# Reading the interface between a minibinder and a DegV protein

The starting design is a 92-residue minibinder with three helices, two of which lie against its target, a DegV-family EDD domain protein from Peptoniphilaceae. All structures and binding effects described here are computed, and none has been measured.

Target sequence (possibly one domain of the protein): MKKIAIVCDTSADFPREDAEAMGIIYVPFTIDANGNNYIDTYDLDLDSLYKDMKETKEPIRTGCPSPFHYKEAIESADADQCFVVTISSKLSGSHNAAASAIHAVLEEHPDKKIALIDSKSASAGTTNVVTKLYEWIQEGKSFEEIHKAIEDYAEEQRTFFILESMDNLIKNGRIPKLAGKAVNVLNMKPIMKSEHGTIALHQINRGFKKSLMRLADDLIKISKEKSADLITICYSQAEDKAEMLKNRLQEEIENAKILMIQTKGLASAYADYGGIVVAL

Starting design: LSEEFIEIVRELIEELRELSDSDDEEVSRSADLLAQIIIGVKDEFLEEREEEEEEDEDEEDEEEDEEEKRLIRKLRELAEELKELAKKRKRR

Modelled complex:
Amino acid sequence: MKKIAIVCDTSADFPREDAEAMGIIYVPFTIDANGNNYIDTYDLDLDSLYKDMKETKEPIRTGCPSPFHYKEAIESADADQCFVVTISSKLSGSHNAAASAIHAVLEEHPDKKIALIDSKSASAGTTNVVTKLYEWIQEGKSFEEIHKAIEDYAEEQRTFFILESMDNLIKNGRIPKLAGKAVNVLNMKPIMKSEHGTIALHQINRGFKKSLMRLADDLIKISKEKSADLITICYSQAEDKAEMLKNRLQEEIENAKILMIQTKGLASAYADYGGIVVAL
Amino acid sequence: LSEEFIEIVRELIEELRELSDSDDEEVSRSADLLAQIIIGVKDEFLEEREEEEEEDEDEEDEEEDEEEKRLIRKLRELAEELKELAKKRKRR
Repeated sequence: MKKIAIVCDTSADFPREDAEAMGIIYVPFTIDANGNNYIDTYDLDLDSLYKDMKETKEPIRTGCPSPFHYKEAIESADADQCFVVTISSKLSGSHNAAASAIHAVLEEHPDKKIALIDSKSASAGTTNVVTKLYEWIQEGKSFEEIHKAIEDYAEEQRTFFILESMDNLIKNGRIPKLAGKAVNVLNMKPIMKSEHGTIALHQINRGFKKSLMRLADDLIKISKEKSADLITICYSQAEDKAEMLKNRLQEEIENAKILMIQTKGLASAYADYGGIVVAL
Repeated sequence: LSEEFIEIVRELIEELRELSDSDDEEVSRSADLLAQIIIGVKDEFLEEREEEEEEDEDEEDEEEDEEEKRLIRKLRELAEELKELAKKRKRR
């Protein structure tokens, strides 16, 4: 009987069945699009969200989980040991909300062990952090062994993304407005990356397909250098592109598990229609 | 003309590096990312020139000159917008 729980915000993109089988306790973001409020649970209607994102004249807004919602999730786990995983602390207040909740829980239950893990990523990268935690728990590793290993994993992980539109990231302050304008004005489809939990440029290219193939080449190189064992591809209404990338990687990478996952609400809101996020 | 393009890009990058040292995080992040974007555009522009055959027609050369001029104009406009942002965000 496992006494180590996993709580995470909805930056991690798991299909419902996988999250339920893993016993993951989600703490949802909220999304406001076109006058409609969405709670990023599995009841969220993604088709409606994409329609609202397409039709809205106002910026899409997201809200991170509150300390109260994190506290409830941690307490509902009914476990002596817990990992709490968040989207990058550089991208959202979710990490700070989780930290406040953990402080409150430990005041009431000082015998619990609770580790707060900054994924330093989003979408595919947060998903990988949770996946590795689950795997190590199932292998029977101790809480302390997992805690040390997962902090190293999150620091060493590489996350890349290619978007058809960066407007939602710009409007929500995750990319400086002028830099986003430059990408749009120059009509480029850059490969972007996570760098210490922030968003940075990896490579400029003039086309989504060109960026996708160059990203595949870079991922193959990085995978061989790191001996990566897990690669996750999250896609936002871009299954054909995700399959193209996966097939290219499988030609050259034999020993890594390569996952394709449709984005949940939060990642869909930032990746927009056509976005791809990859982490390894 | 390509030599002129490279020199203008170099000048813009130097201006952006000064702004990258700003105490204002928005200005410094914007300058850093814009410089990286401009470098990436320059590198792709030069890759395209290197991949071209020597047999290109005069009309193609003329089109490349016009494309180069358009790109320079866009890059200068972006640099000016950053300078204006930096002025607006100064405290006094």

On binder helix 2, Leu33 and Ile37 cover the target's Pro176, Ala179, Ala182 and Val183. On helix 3, Leu75, Leu78 and Leu82 meet the target's Leu178, Ala182 and Leu186. Beside this nonpolar patch, binder glutamates form salt bridges with the target's Lys181, Arg206, Lys210 and Arg214. Each mutant is made from the best design so far and compared with it.

## The edges of the nonpolar patch

E47S replaces a helix 2 glutamate that pairs with the target's Arg214. The change is predicted to be neutral and is not kept. Ser47 has no steady target contact, while binder Glu48 now rests against the target's Arg206. The lost salt bridge may be worth little, as is common where water competes for both charges.

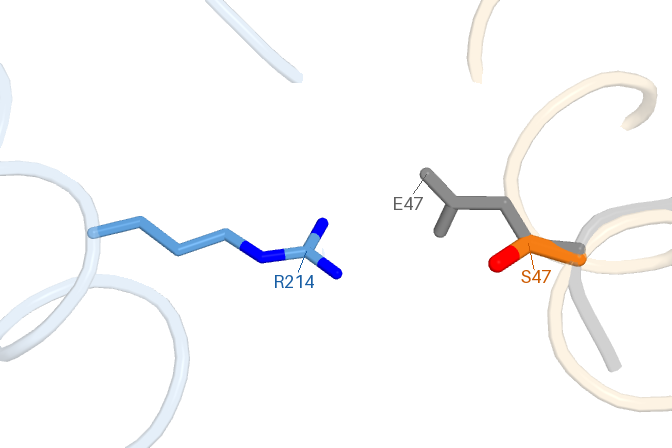
E47S beside target Arg214, with the old side chain gray, the new one orange and the target residue blue. Each close-up shows one of several predicted models, with close polar atoms joined by dashes; a bond that most other predictions lack is treated as absent in the text.

E26K+E81R reverses two binder charges. Glu26 has no steady partner on the target, whereas Glu81 lies against target Leu178 and Lys181 and forms a salt bridge with the lysine. Predicted binding is weaker, so the starting design stays. The mutant cannot be placed on the target with confidence. Repulsion between Arg81 and that lysine is plausible, but the two replacements cannot be judged separately.

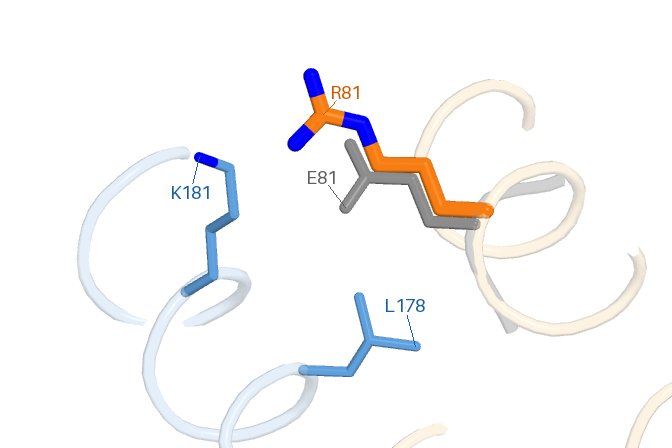
E81R with target Leu178 and Lys181.

V41M lengthens a helix 2 valine that only grazes the target's Leu186, Met188 and Ile204. Predicted affinity is about the same, and valine stays. Met41 does reach Leu186 and Met188, and binder Phe45 meets target Arg206, but binder Lys74 loses its contact with Leu186. The gains and the loss may offset each other.

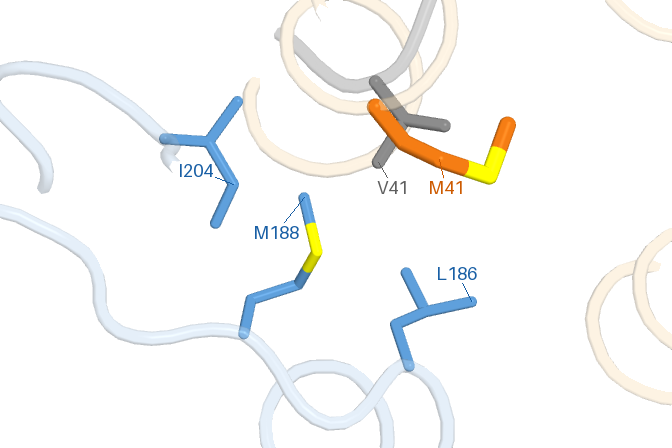
V41M with target Leu186, Met188 and Ile204.

## Behind the binding face

L12I+I39A changes Leu12 in helix 1 and Ile39 in helix 2, neither of which steadily touches the target. Predicted binding is much stronger, and this mutant becomes the best design so far. Neither new residue has a steady target contact, though binder Val41 now settles against target Leu186. That hardly explains so large a gain. The helices may fit together differently, and either replacement or both could be responsible.

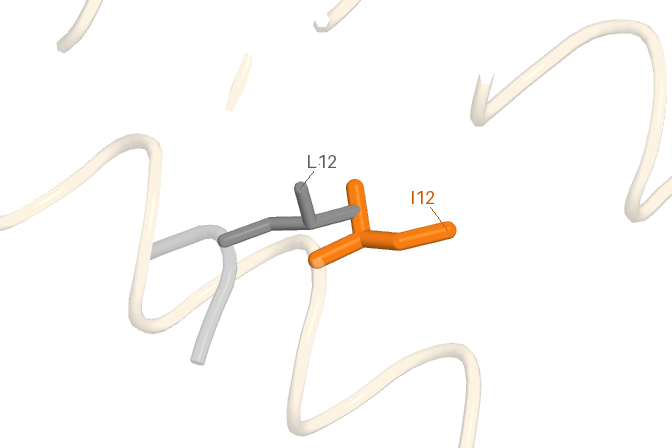
L12I, with no target residue near enough to draw.

I12A trims the new isoleucine, still away from the target, to a methyl group. This is predicted to be strongly deleterious, and Ile12 is retained. No reliable bound arrangement emerges. Since both leucine and isoleucine allow a modelled complex, a bulky nonpolar side chain here probably supports the binder's own fold.

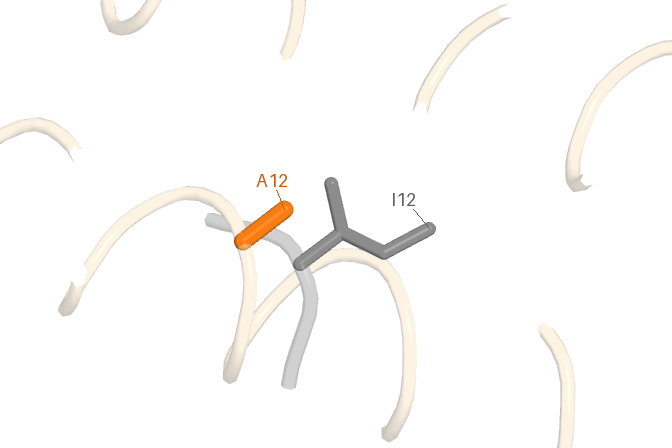
I12A, with no target residue within drawing range.

In K88E, a helix 3 lysine with no steady target contact takes the opposite charge. The modelled interface is about as good as before, so the replacement is dropped. Glu88 finds no partner either, and binder Glu44 loses its packing against target Lys210. Added negative charge seems to offer little at this position, despite the basic residues on the target.

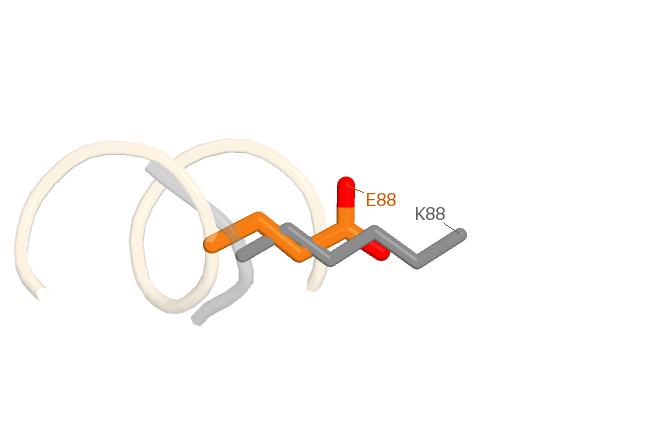
K88E, with no target residue close enough to show.

## Along the target helix

L78F puts an aromatic ring in place of a helix 3 leucine that touches the target's Ala182 and Leu186. Predicted binding scarcely changes, and leucine remains. Phe78 keeps those neighbours and adds target Lys181 and Val185, but binder Lys74 stops packing against Val185, as does binder Glu81 against Lys181. The ring appears to take over surface that was already covered.

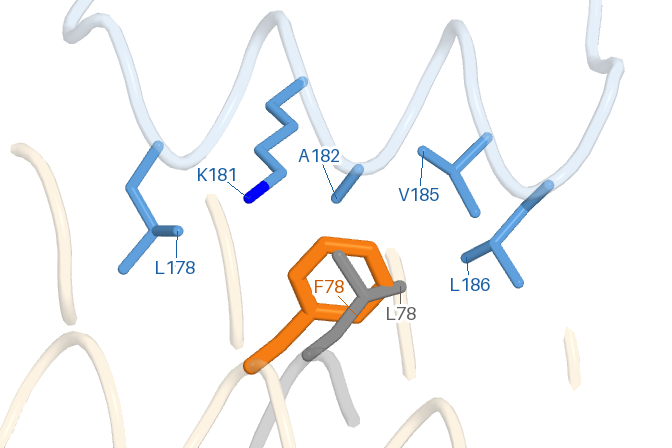
L78F with target Leu178, Lys181, Ala182, Val185 and Leu186.

L33M exchanges the helix 2 leucine that sits on the target's Pro176 and Ala179. Predicted affinity increases, and Met33 is carried forward. It preserves both contacts and also reaches Ala200 on a target strand. The flexible, unbranched side chain probably extends into space that leucine leaves empty, and no contact is lost elsewhere.

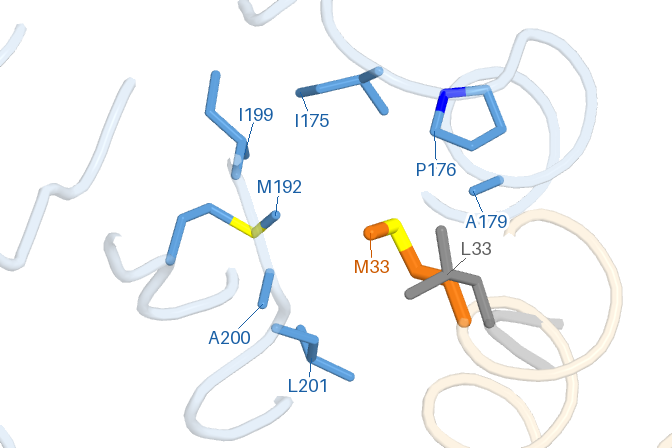
L33M among target Ile175, Pro176, Ala179, Met192, Ile199, Ala200 and Leu201.

## The basic rim and the adjoining nonpolar surface

E44R+E47A removes two helix 2 glutamates. In the best design so far, both pair with the target's Lys210 and Arg214, and Glu44 also touches its Asn205. The modelled interface deteriorates, and the mutant is set aside. Arg44 lies near the like charge of target Arg206, Ala47 has no steady contact, and binder Arg29 loses a hydrogen bond to the backbone of target Ile199. Repulsion and lost salt bridges are likely causes. The neutral E47S points toward position 44, although it was tested in an earlier design with Glu44 present.

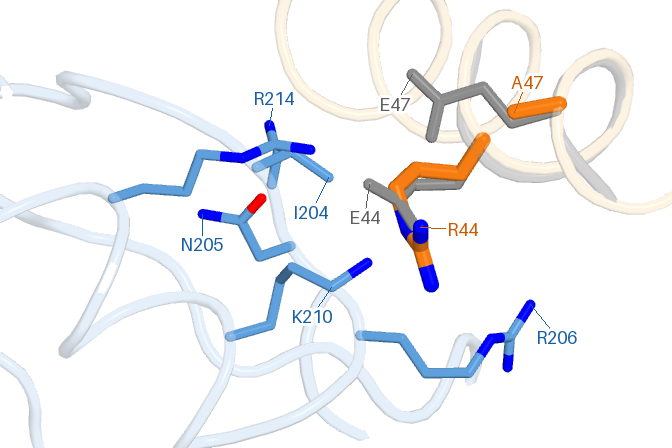
E44R+E47A facing target Ile204, Asn205, Arg206, Lys210 and Arg214.

K74F replaces a helix 3 lysine lying across the target's Val185 and Leu186. It is expected neither to help nor to hurt, and is not adopted. Phe74 adds target Ala182 to those contacts, and binder Leu34 meets target Ala179. However, binder Val41 and Leu75 leave Leu186, and binder Glu44 loses its salt bridge to target Arg214. Again, a ring seems mainly to redistribute contacts.

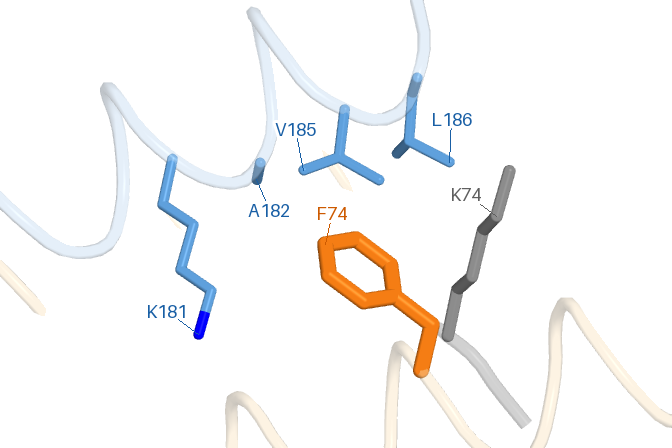
K74F with target Lys181, Ala182, Val185 and Leu186.

Q36N+V41H shortens a glutamine that touches target Leu201 and swaps out the valine resting on target Leu186 and Met188. Predicted affinity decreases sharply, so neither replacement is kept. Asn36 only brushes the target's Leu201 and Ile204, while His41 retains the valine's partners. On helix 3, Leu71 gains contact with target Leu186 as Lys74 loses it, and Glu81 no longer packs against target Lys181. Histidine's rigid polar ring may suit this spot less well than flexible methionine does, but the shortened residue 36 could also be responsible.

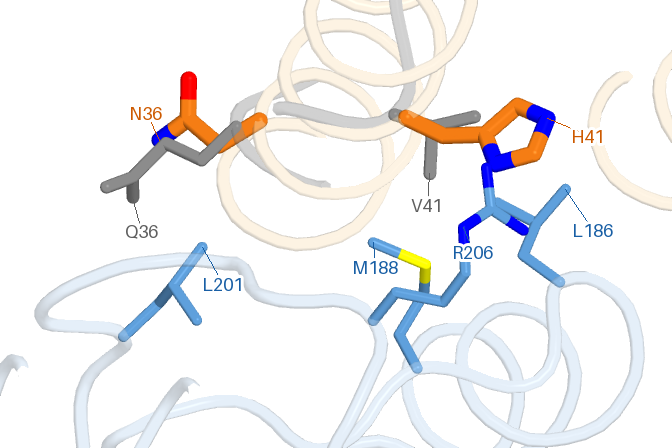
Q36N+V41H with target Leu186, Met188, Leu201 and Arg206.

S30F+L78W introduces two large rings. Binder Ser30 lightly touches target Pro176, and binder Leu78 at this stage contacts target Lys181, Ala182 and Leu186. The pair is expected to hurt badly and is discarded. With no dependable placement of the binder, there are no new contacts to interpret. Crowding is a reasonable guess: phenylalanine is tolerated at position 78, but tryptophan may be too large, or position 30 may lack room for a ring.

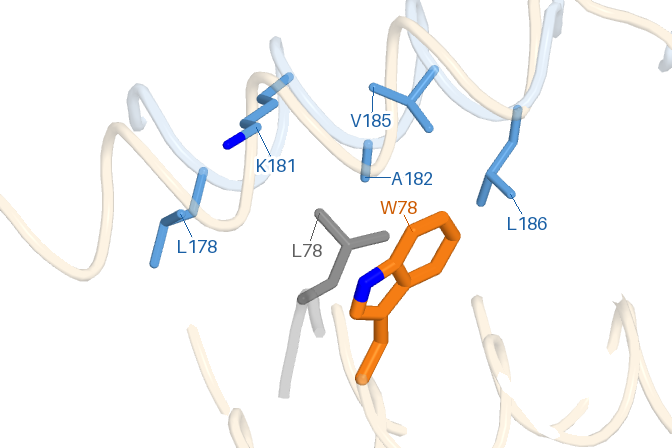
L78W, laid onto the earlier design's pose, with target Leu178, Lys181, Ala182, Val185 and Leu186.

V41T+E44V alters the valine on target Leu186 and Met188, along with the glutamate that touches target Asn205 and pairs with Lys210 and Arg214. The combination is predicted to be beneficial and becomes the best design so far. Thr41, similar to valine in shape, keeps the same partners. Val44 gives up the salt bridges and lies against target Met188 and Ile204, while binder Gln36 slips off target Leu201. Nonpolar packing at position 44 may be worth more than exposed ion pairs, though no mutant separates its effect from that of Thr41.

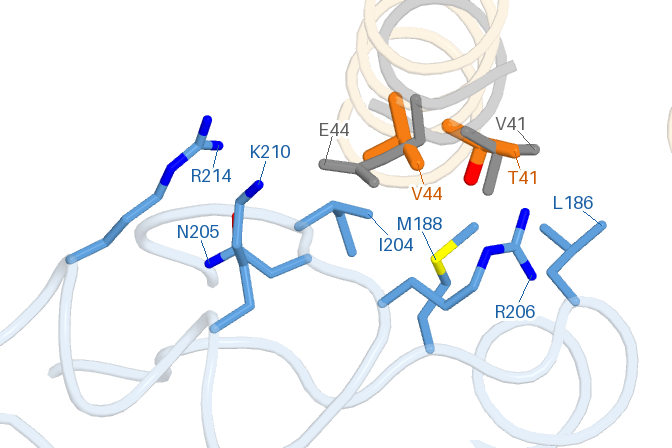
V41T+E44V with target Leu186, Met188, Ile204, Asn205, Arg206, Lys210 and Arg214.

## The periphery and helix 1

L85F enlarges a helix 3 leucine that has no steady target contact. Predicted affinity holds level, and leucine is retained. Phe85 reaches the target's Leu178, but binder Glu81 and Leu82 already cover that residue, perhaps leaving little to gain.

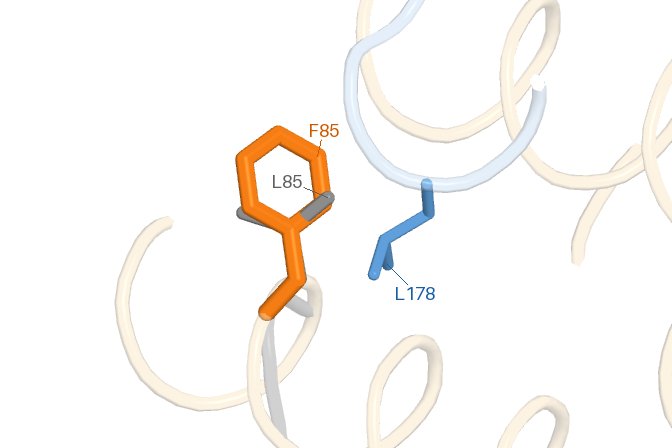
L85F beside target Leu178.

I13V+E77Q makes conservative changes in helices 1 and 3, at positions without lasting target contacts. The pair is predicted to be neutral and is not carried forward. Neither new residue engages the target, although binder Gln36 regains target Leu201, which suggests that this contact alone is not decisive.

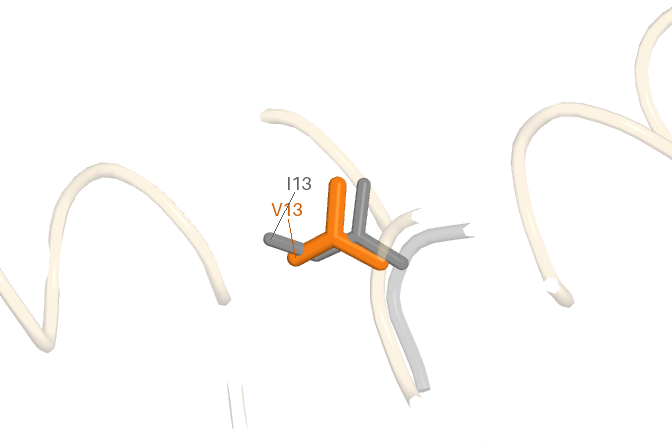
I13V, with no target residue near enough to appear.

E3A removes a charge near the start of helix 1, where Glu3 has no steady target partner. Predicted binding is essentially unchanged, so glutamate stays. Ala3 also makes no steady contact, consistent with a position that has little bearing on the interface.

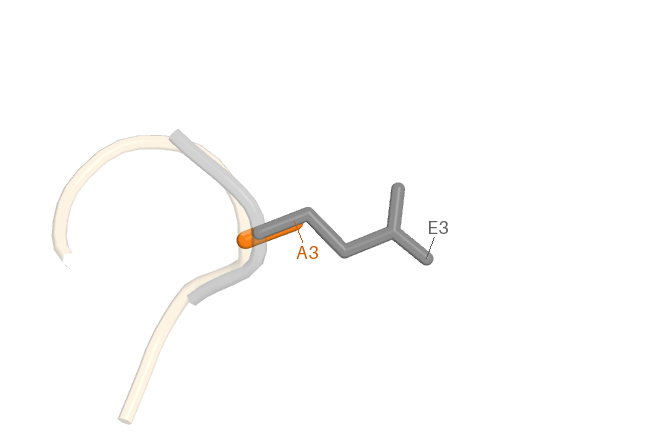
E3A, with no target residue close enough to draw.

## The whole interface

The best design overall carries L12I+L33M+I39A+V41T+E44V. Its predicted binding is much stronger than that of the starting design, and its interface is modelled with confidence.

Final design: LSEEFIEIVREIIEELRELSDSDDEEVSRSADMLAQIIAGTKDVFLEEREEEEEEDEDEEDEEEDEEEKRLIRKLRELAEELKELAKKRKRR

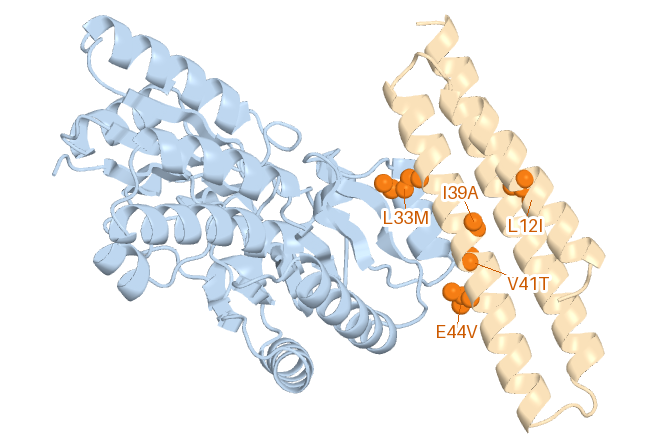
The final complex, with the target pale blue, the binder pale orange and side chains that differ from the start as orange spheres.

The predictions favor a continuous nonpolar face on the binder. On helix 2, this means a flexible methionine at 33 reaching target Ala200, aliphatic Leu34 and Ile37 along the target helix, and compact, branched Thr41 and Val44 over target Leu186, Met188 and Ile204. On helix 3, Leu75, Leu78, Leu82 and the long side chain of Lys74 cover the target helix from Leu178 to Leu186. Behind this face, the favored combination is Ile12 with Ala39.

Polar contacts frame the patch. Binder Arg29 donates hydrogen bonds to the backbone of target Arg174 and Ile199. Binder Glu47, Glu48 and Glu81 pair with target Arg214, Arg206 and Lys181, respectively, though Glu47 appears dispensable in the starting design.

The predictions argue against shrinking binder position 12 to alanine. Less certainly, because these replacements came in pairs, they disfavor arginine at 44 or 81 near the target's basic residues, Asn36 with His41, and Phe30 with Trp78. Phenylalanine at 74, 78 or 85 brings no predicted gain, so this target appears to reward reaching uncovered nonpolar surface more than adding bulk where the binder already sits.